Side-chain replacements in a minibinder against a GNAT family acetyltransferase

The target is an acetyltransferase (GNAT) family protein from Rhodospirillales.

Target sequence: MPEGSRHGTARDVVMIAVLRPARLDECGVLDDICFRAKAHWGYDRAFMEAVRKQIRVTPDAIAEGRAWVALGADGKPGGVAQIDRLDAARADLALMFVAPEHMGTGMGRALFKKACEIARGLGASEMLIDSDPQAAGFYAAMGAQRIGAAPTGHAGRLLPRFSMALL

Starting binder sequence: VDFPDPADPDADAFDIDYEGAPVRVIVYRRDDPDEGPGVTLEIEISKDGDPVVVFLELNVPSDDISEEEAEAIAREAIPFLDQ

Folding the sequences together gives this model.
């Protein structure tokens, strides 16, 4: 619903996000979103290059419906989430990124809700999250529990680790 | 800020029919004395195997919304998803 439009209600309604499955022809755009979102936190160049291949949407996730995009008001991708299976009971929030121009708009909340739904659909009772430190507050606010730290594969760097219980 | 967990049983959900396709509407209500009331609608539509999910925020001073009002808002929003 366009902003400022009123159709028979007395309430103002703002469209936060439209979500859909990712498409194979979008990988370049989605990889750019992931990279820009992570770089926004101010990581040094060596770390960004070390993680570049790890923060990319995978074709198998797209084919299996495990990667979803959130669209901005212009109908273009503004955020992306990918959920991977860890084992019979656990999923991993492999990607959770919102382009810097879409941060603070509720798009991340919408993607996280969808991520939980996807993880439940995989049969998981728990979703693990390795969060950038700058995003840890977001996951805590969404109800995930801090359970420790995870190695990044880049010497001496750890990420906050959360667990989201799925019902 | 406390937001409802998407899987929280406090969320109200109902189905509507839109042009022969099922549409699920989920209403998330926040009644936080410190943050004030807030309402978010999630609209889930499945049309010819093309799932689409829309999140709407109601910019109002009250979190009190009837199921009838939520349905009306959802029906107004669905046509814009094809643009």
């Amino acid at each position: 619903m366009p902003e400022g439009s009123r159709h028979g209600t007395a309430r103002d309604v703002v469209m936060i996000a439209v979500l859909r499955p990712a498409r194979l022809d979008e990988c370049g755009v989605l990889d750019d979103i992931c990279f820009r979102a992570k770089a926004h936190w101010g990581y040094d160049r060596a770390f960004m290059e070390a993680v570049r291949k790890q923060i990319r949407v995978t074709p198998d996730a797209i084919a299996e419906g495990r990667a979803w995009v959130a669209l901005g008001a212009d109908g273009k991708p503004g955020g992306v989430a990918q959920i991977d299976r860890l084992d019979a009971a656990r999923a991993d929030l492999a990607l959770m990124f919102v382009a810097p121009e879409h941060m603070g708009t509720g798009m991340g909340r919408a993607l996280f809700k969808k991520a939980c739904e996807i993880a439940r659909g995989l049969g998981a009772s728990e979703m693990l999250i390795d969060s950038d430190p700058q995003a840890a507050g977001f996951y805590a606010a969404m109800g995930a529990q801090r359970i420790g730290a995870a190695p990044t594969g880049h010497a001496g760097r750890l990420l906050p680790r959360f667990s989201m219980a799925l019902l | 800020v406390d937001f409802p967990d998407p899987a929280d049983p406090d969320a109200d959900a109902f189905d509507i029919d839109y042009e022969g396709a099922p549409v699920r509407v989920i209403v998330y209500r926040r009644d936080d004395p410190d943050e004030g009331p807030g309402v978010t609608l999630e609209i889930e539509i499945s049309k010819d195997g093309d799932p689409v999910v829309v999140f709407l925020e109601l910019n109002v001073p009250s979190d009190d919304i009837s199921e009838e009002e939520a349905e009306a808002i959802a029906r107004e929003a669905i046509p814009f998803l094809d643009q």

All structures and outcomes here are computed predictions, not laboratory measurements.

1. The first variant is Asn59Ser + Ile65Leu. The binder's Asn59, on strand 4, rests against target Asp12 and shares a backbone hydrogen bond with it, while Ile65, in a loop, grazes target Arg11. At first look, the pair seems neutral for predicted binding. Ser59 keeps the hydrogen bond, probably because it needs no particular side chain, and Leu65 settles against Arg11 without evident benefit. The starting binder remains the working design.

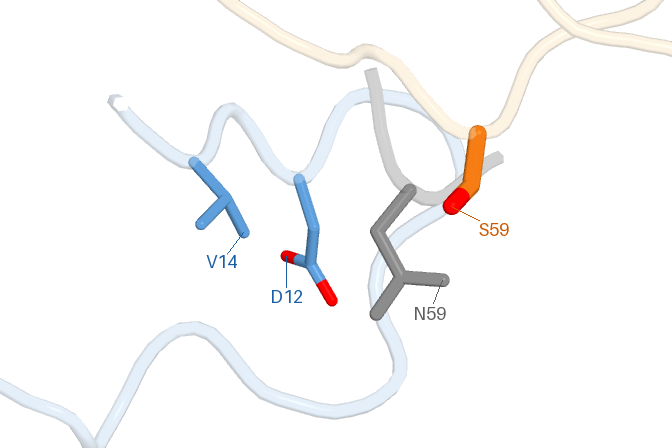
Asn59Ser beside target Asp12 and Val14, with the old side chain gray, the new one orange and target residues blue. Throughout, dashed lines are the polar contacts of just the one model drawn; the discussion ignores those that don't recur across predictions.

2. Glu57Ile + Ile73Phe changes a strand 4 residue whose backbone bonds to target Val14, and a helix residue touching target Thr9 and Val13. Compared with the working design, this binder shows about the same predicted affinity. Ile57 packs and pairs backbones with target Val14 and Met15, while Phe73 retains only Val13. Neighboring strand contacts are both gained and lost, so the effects may cancel. Neither replacement is kept.

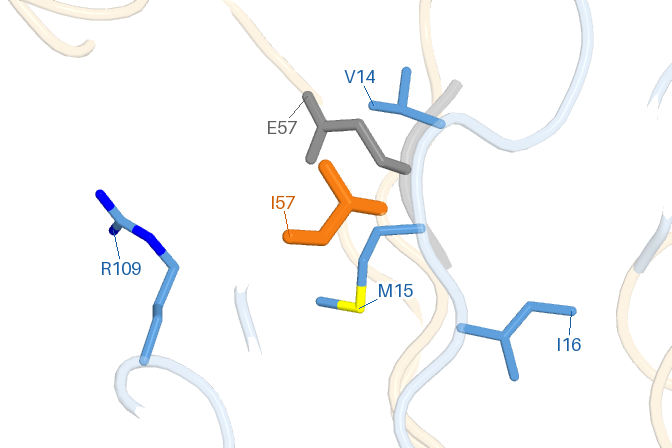
Glu57Ile with target Val14, Met15, Ile16 and Arg109.

3. Tyr28Glu replaces a strand 2 residue that only brushes target Lys113. The predicted binding outlook is positive. Glu28 forms a salt bridge with that lysine, suggesting that a carboxylate makes better use of the nearby positive charge than a loosely placed aromatic ring. Tyr28Glu enters the working design.

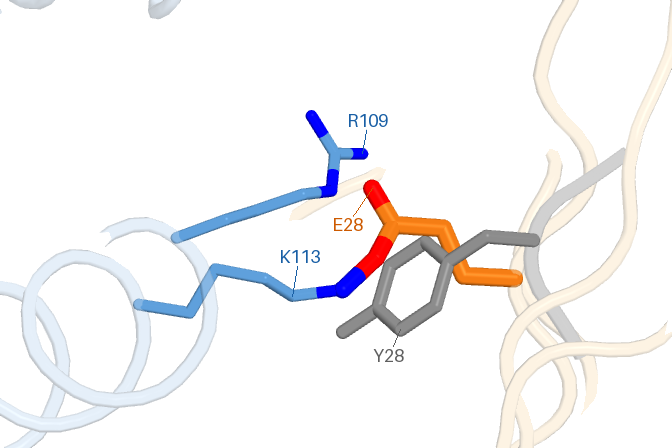
Tyr28Glu with target Arg109 and Lys113.

4. In Glu44Ser + Leu56Asp, the original glutamate on strand 3 lies near the similarly charged target Glu117, and the leucine on strand 4 lies against target Val13 and Met15. The computed verdict on binding is much worse. No reliable pose emerges, so new contacts cannot be assigned. Forcing a charged aspartate against nonpolar side chains is a plausible cause, although its effect is not separated from the serine's. Both are dropped.

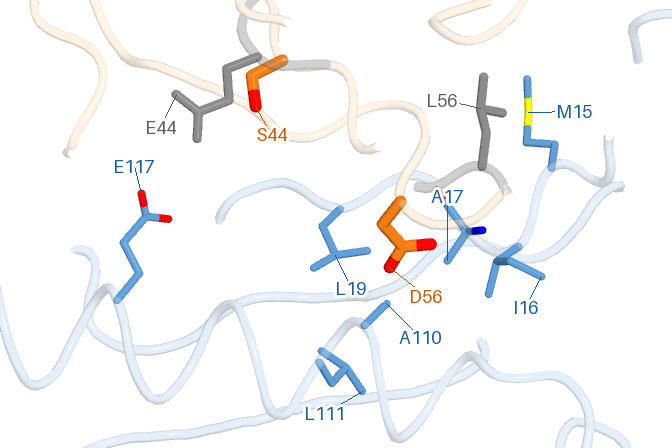
Glu44Ser + Leu56Asp laid onto the earlier design's pose, with target Met15, Ile16, Ala17, Leu19, Ala110, Leu111 and Glu117.

5. Glu28Tyr + Glu57Phe replaces the salt bridge partner of target Lys113, along with a residue that bonds to the backbone of target Val14 and touches Ile16. In predicted binding, this variant is severely impaired. Tyr28 merely skims target Lys113 and Glu117, while Phe57 preserves the old contacts. Losing the salt bridge may contribute, but the contacts do not fully explain so large a drop. The working design keeps both glutamates.

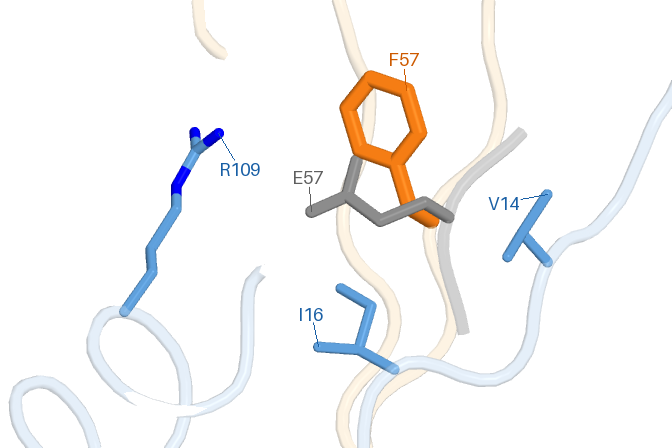
Glu57Phe with target Val14, Ile16 and Arg109.

6. Pro4Asn alters a loop near the binder's N terminus, where the proline has no lasting contact with the target. The modelled interface is about as good as that of the working design. Asn4 finds no regular partner either, which probably explains the indifference. Pro4 stays.

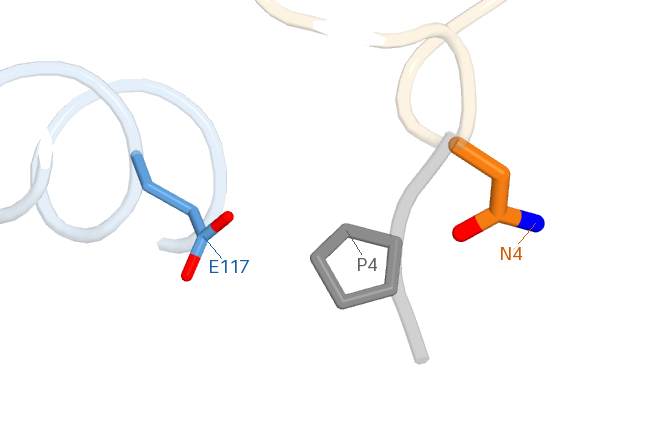
Pro4Asn with target Glu117.

7. Val53Phe + Glu57Met falls within strand 4. Val53 pairs backbones with target Leu19 and leans on Trp68, while Glu57 pairs with target Val14 and leans on Ile16. A first reading of the prediction is that the pair badly hurts binding. Both new residues make only glancing contacts, their backbone bonds disappear, and binder Leu81 leaves target Val18. The bulky phenylalanine may pry the strand away, though methionine could share the blame. The variant is set aside.

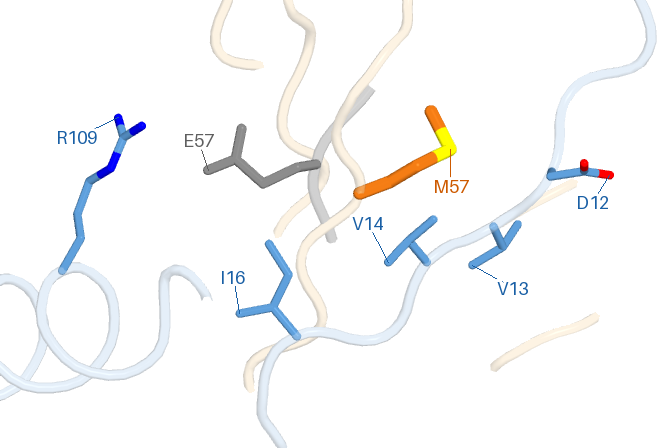
Glu57Met with target Asp12, Val13, Val14, Ile16 and Arg109.

8. Val54Glu + Asn59Tyr also changes strand 4, where Val54 sits against target Met15 and Val18, and Asn59 bonds to the backbone of target Asp12. Relative to the working design, this binder shows a large loss of predicted affinity. It cannot be placed on the target with confidence. Burying a charge in a hydrophobic patch is costly and could account for this, but so could the larger ring at position 59. Neither is adopted.

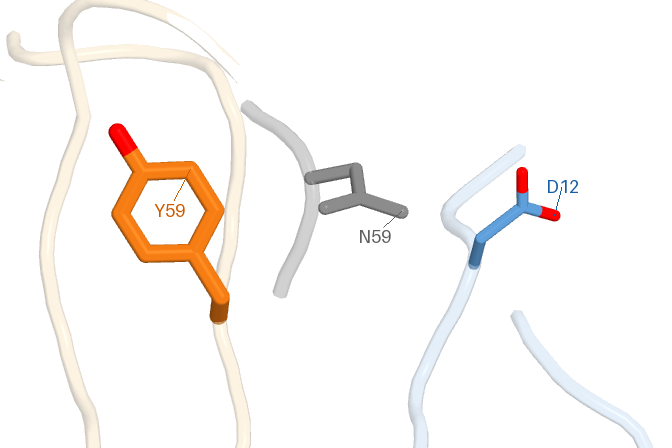
Asn59Tyr laid onto the earlier design's pose, beside target Asp12.

9. Pro51Val + Val53Glu replaces strand 4 residues that both rest on target Trp68. Pro51 also meets target Pro21, and Val53 pairs with target Leu19. The outlook for predicted binding is strongly negative. Val51 makes only faint contacts. Glu53 keeps the backbone bond and gains a salt bridge to target Lys114, but leaves Trp68 and approaches the acidic target Glu117. The bridge apparently cannot repay the lost packing and added repulsion, and the working design stands.

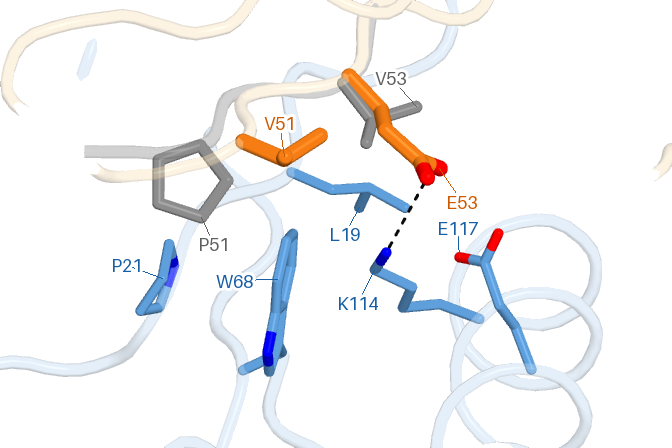
Pro51Val + Val53Glu with target Leu19, Pro21, Trp68, Lys114 and Glu117.

10. Ala77Tyr + Leu81Ala redistributes bulk along the binder's helix. Ala77 has no consistent target contact, whereas Leu81 touches target Val18. The computed verdict is improved binding. Tyr77 reaches target Val13 and Met15, and Ala81 falls out of contact. Binder Phe55 and Phe80 also gain packing on target Ile16 and Met15, respectively. Better coverage of this hydrophobic stretch probably outweighs the lost contact, though neither replacement is tested alone. Both are carried forward.

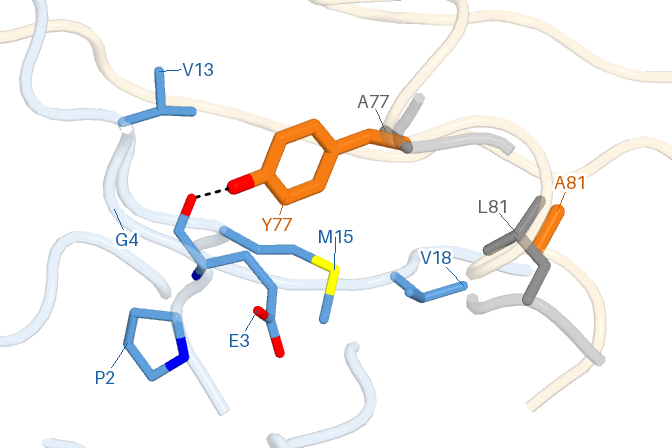
Ala77Tyr + Leu81Ala with target Pro2, Glu3, Gly4, Val13, Met15 and Val18.

11. Arg30Glu reverses the charge of a strand 2 residue lying against target Arg109, positive beside positive. As for binding, the variant is predicted to be essentially unchanged. Glu30 makes no persistent target contact, so any relief from repulsion may be offset by the loss of packing. Arg30 is retained.

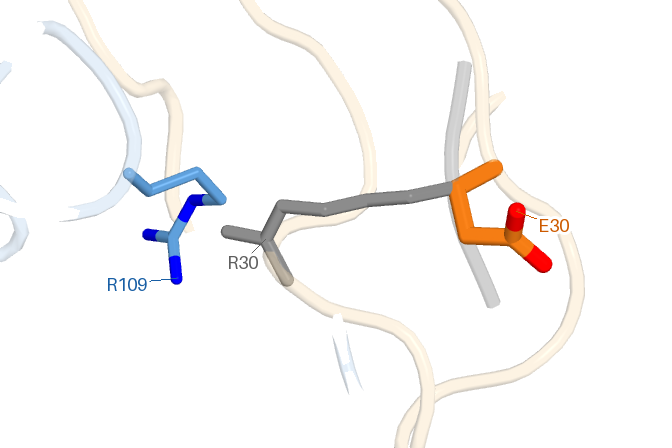
Arg30Glu with target Arg109.

12. Next comes Glu57Trp + Glu76His. Glu57 now has a salt bridge to target Arg109 besides its contacts with Val14 and Ile16, while Glu76, on the helix, has no stable partner. The predicted interface is roughly equal in quality to the working design's. The pose shifts, with Trp57 lying against target Val14, Met15 and Arg109 and adding a backbone bond to Met15, while His76 stays unengaged. The new packing may simply compensate for the lost bridge. Neither is kept.

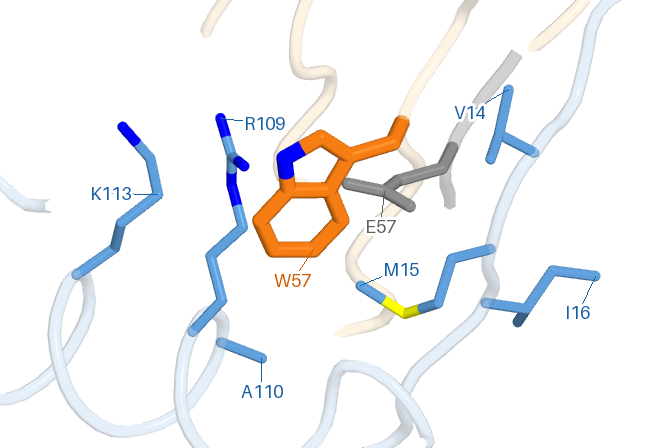
Glu57Trp with target Val14, Met15, Ile16, Arg109, Ala110 and Lys113.

13. Ile73Met puts a longer, more flexible side chain at a helix position touching target Val13. On a quick assessment, it seems to weaken predicted binding. Met73 keeps Val13 and adds target Arg11, but a salt bridge between binder Glu42 and target Lys113 disappears. A local gain may therefore come at the expense of fit elsewhere. Ile73 stays.

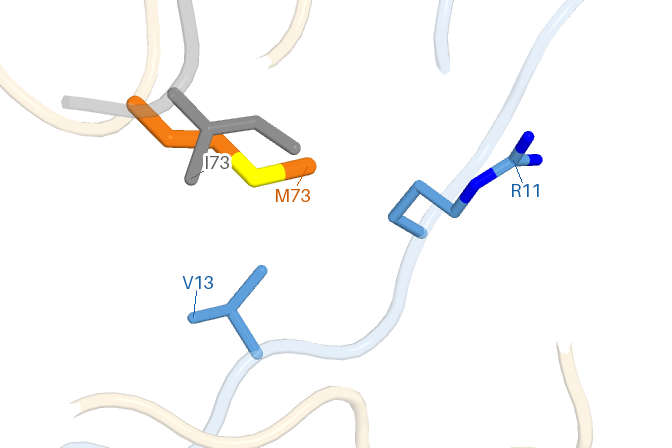
Ile73Met with target Arg11 and Val13.

14. Glu44Phe replaces a strand 3 glutamate close to target Glu117. Against the working design, this binder shows a gain in predicted affinity. Phe44 rests on Glu117, and binder Phe55 and Leu56 add packing along target Met15, Ile16 and Ala17, although some other contacts lapse. Exchanging a repelling charge for a neutral surface that can lie against the glutamate is the likely benefit. Glu44Phe joins the working design.

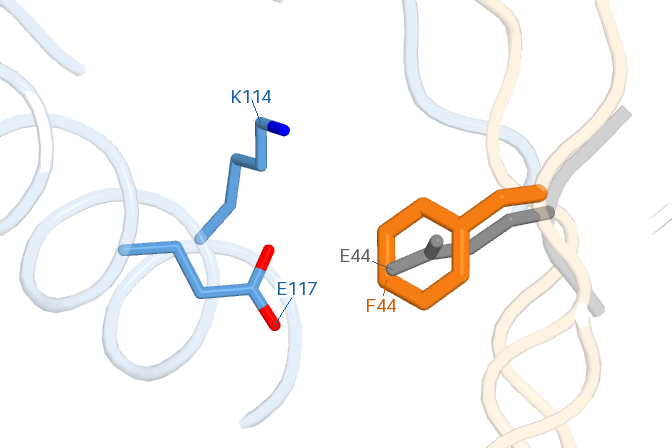
Glu44Phe with target Lys114 and Glu117.

15. Ala7Trp + Glu28Tyr enlarges a loop residue that just reaches target Arg120 and Leu167, and again removes the salt bridge to target Lys113. The modelled binding outlook is favorable. Trp7 lies across target Glu117 and Arg120, while Tyr28 grazes Glu117 and Phe44 loses its packing there. Binder Glu35 gains a bridge to target Arg109. Since Tyr28 alone fared worse than glutamate earlier, the broad tryptophan ring is the likelier contributor, but it is not tested separately. Both are carried forward.

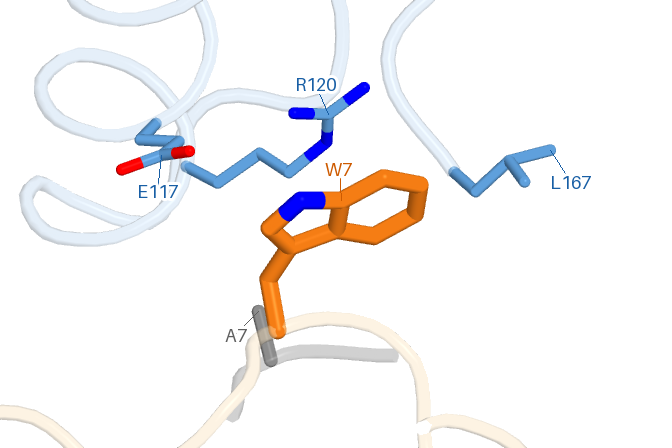
Ala7Trp with target Glu117, Arg120 and Leu167, the old binder laid onto the new pose.

16. Ile73Val shortens a helix residue that by now has no sustained target contact. The verdict on predicted binding is that it worsens. Val73 touches target Arg11 and binder Glu57 bridges to target Lys113, but binder Glu76 loses a salt bridge to Arg11. Trp7 and Asn59 also lose packing on target Glu117 and Asp12, respectively. The effect may be indirect, through how the helix sits. The isoleucine is kept.

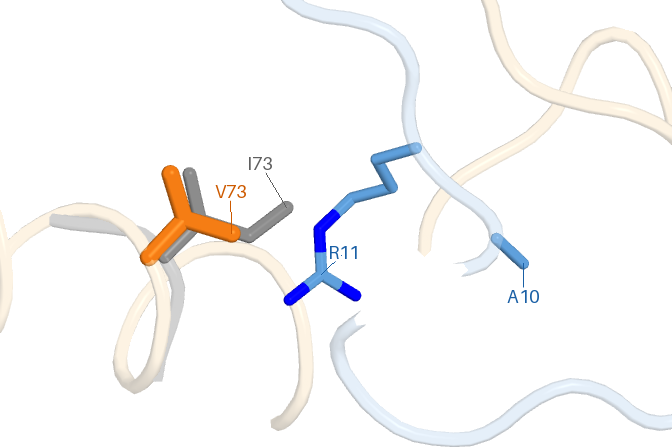
Ile73Val with target Ala10 and Arg11.

17. Phe55Leu changes the middle of strand 4, where the backbone bonds to target Ala17 and the ring meets target Leu19, Ala110 and Lys113. The computed interface is about level with that of the working design. Leu55 keeps most of these contacts, trading Ala110 for target Met15, which suggests that hydrophobic bulk matters more here than aromaticity. Phe55 remains.

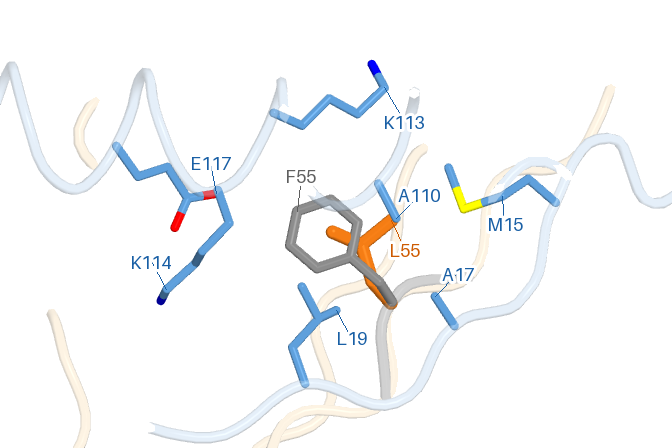
Phe55Leu with target Met15, Ala17, Leu19, Ala110, Lys113, Lys114 and Glu117.

18. Glu42His replaces another strand 3 glutamate near target Glu117. In terms of binding, the variant is predicted to be impaired. His42 hardly reaches Glu117, binder Trp7 loses its packing there, and binder Glu35 loses its bridge to target Arg109. Glu42 may help hold the surrounding side chains in place, so a nearby like charge is not always worth removing. The replacement is dropped.

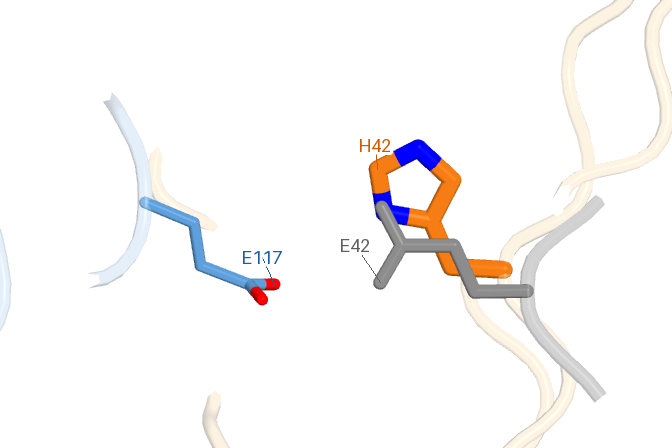
Glu42His with target Glu117.

The best design overall is variant 15, which differs from the start by Ala7Trp + Glu44Phe + Ala77Tyr + Leu81Ala, position 28 having returned to tyrosine. It is predicted to bind far better than the starting binder, with a confidently modelled interface.

Final binder sequence: VDFPDPWDPDADAFDIDYEGAPVRVIVYRRDDPDEGPGVTLEIFISKDGDPVVVFLELNVPSDDISEEEAEAIAREYIPFADQ

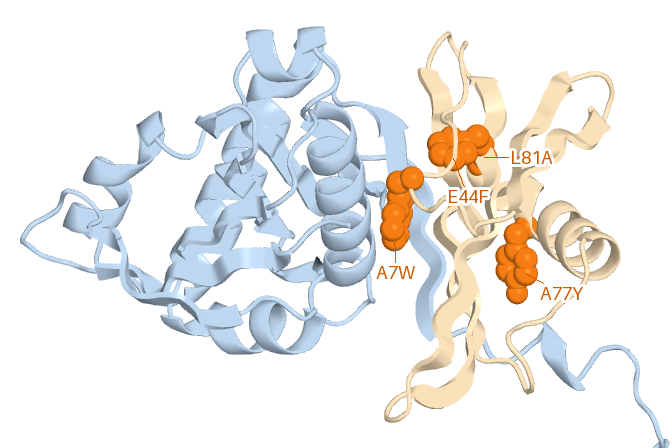
The whole final complex, with the target pale blue, the binder pale orange and side chains that differ from the start as orange spheres.

The predictions favor a binder whose strand 4 pairs with the target's Asp12 to Leu19 stretch through the backbones of positions 53, 55, 57 and 59. Much of this strand should be nonpolar: proline at 51 against target Pro21 and Trp68, compact valines at 53 and 54, phenylalanine or leucine at 55, and leucine at 56. Positions 57 and 59 tolerate some variety, depending on the accompanying replacements.

Around that strand, the predictions favor a neutral aromatic residue at 44 near target Glu117, tyrosine at 77 over the target's hydrophobic strand together with alanine at 81, and tryptophan at 7 against target Glu117 and Arg120. Glutamate at 28 helps in an earlier setting, but the best design does without it. Ile73 and Glu42 are best left in place. The main things to avoid are acidic residues at 53, 54 or 56 and a bulky ring at 53, each of which accompanies a large predicted loss, though always alongside a second replacement.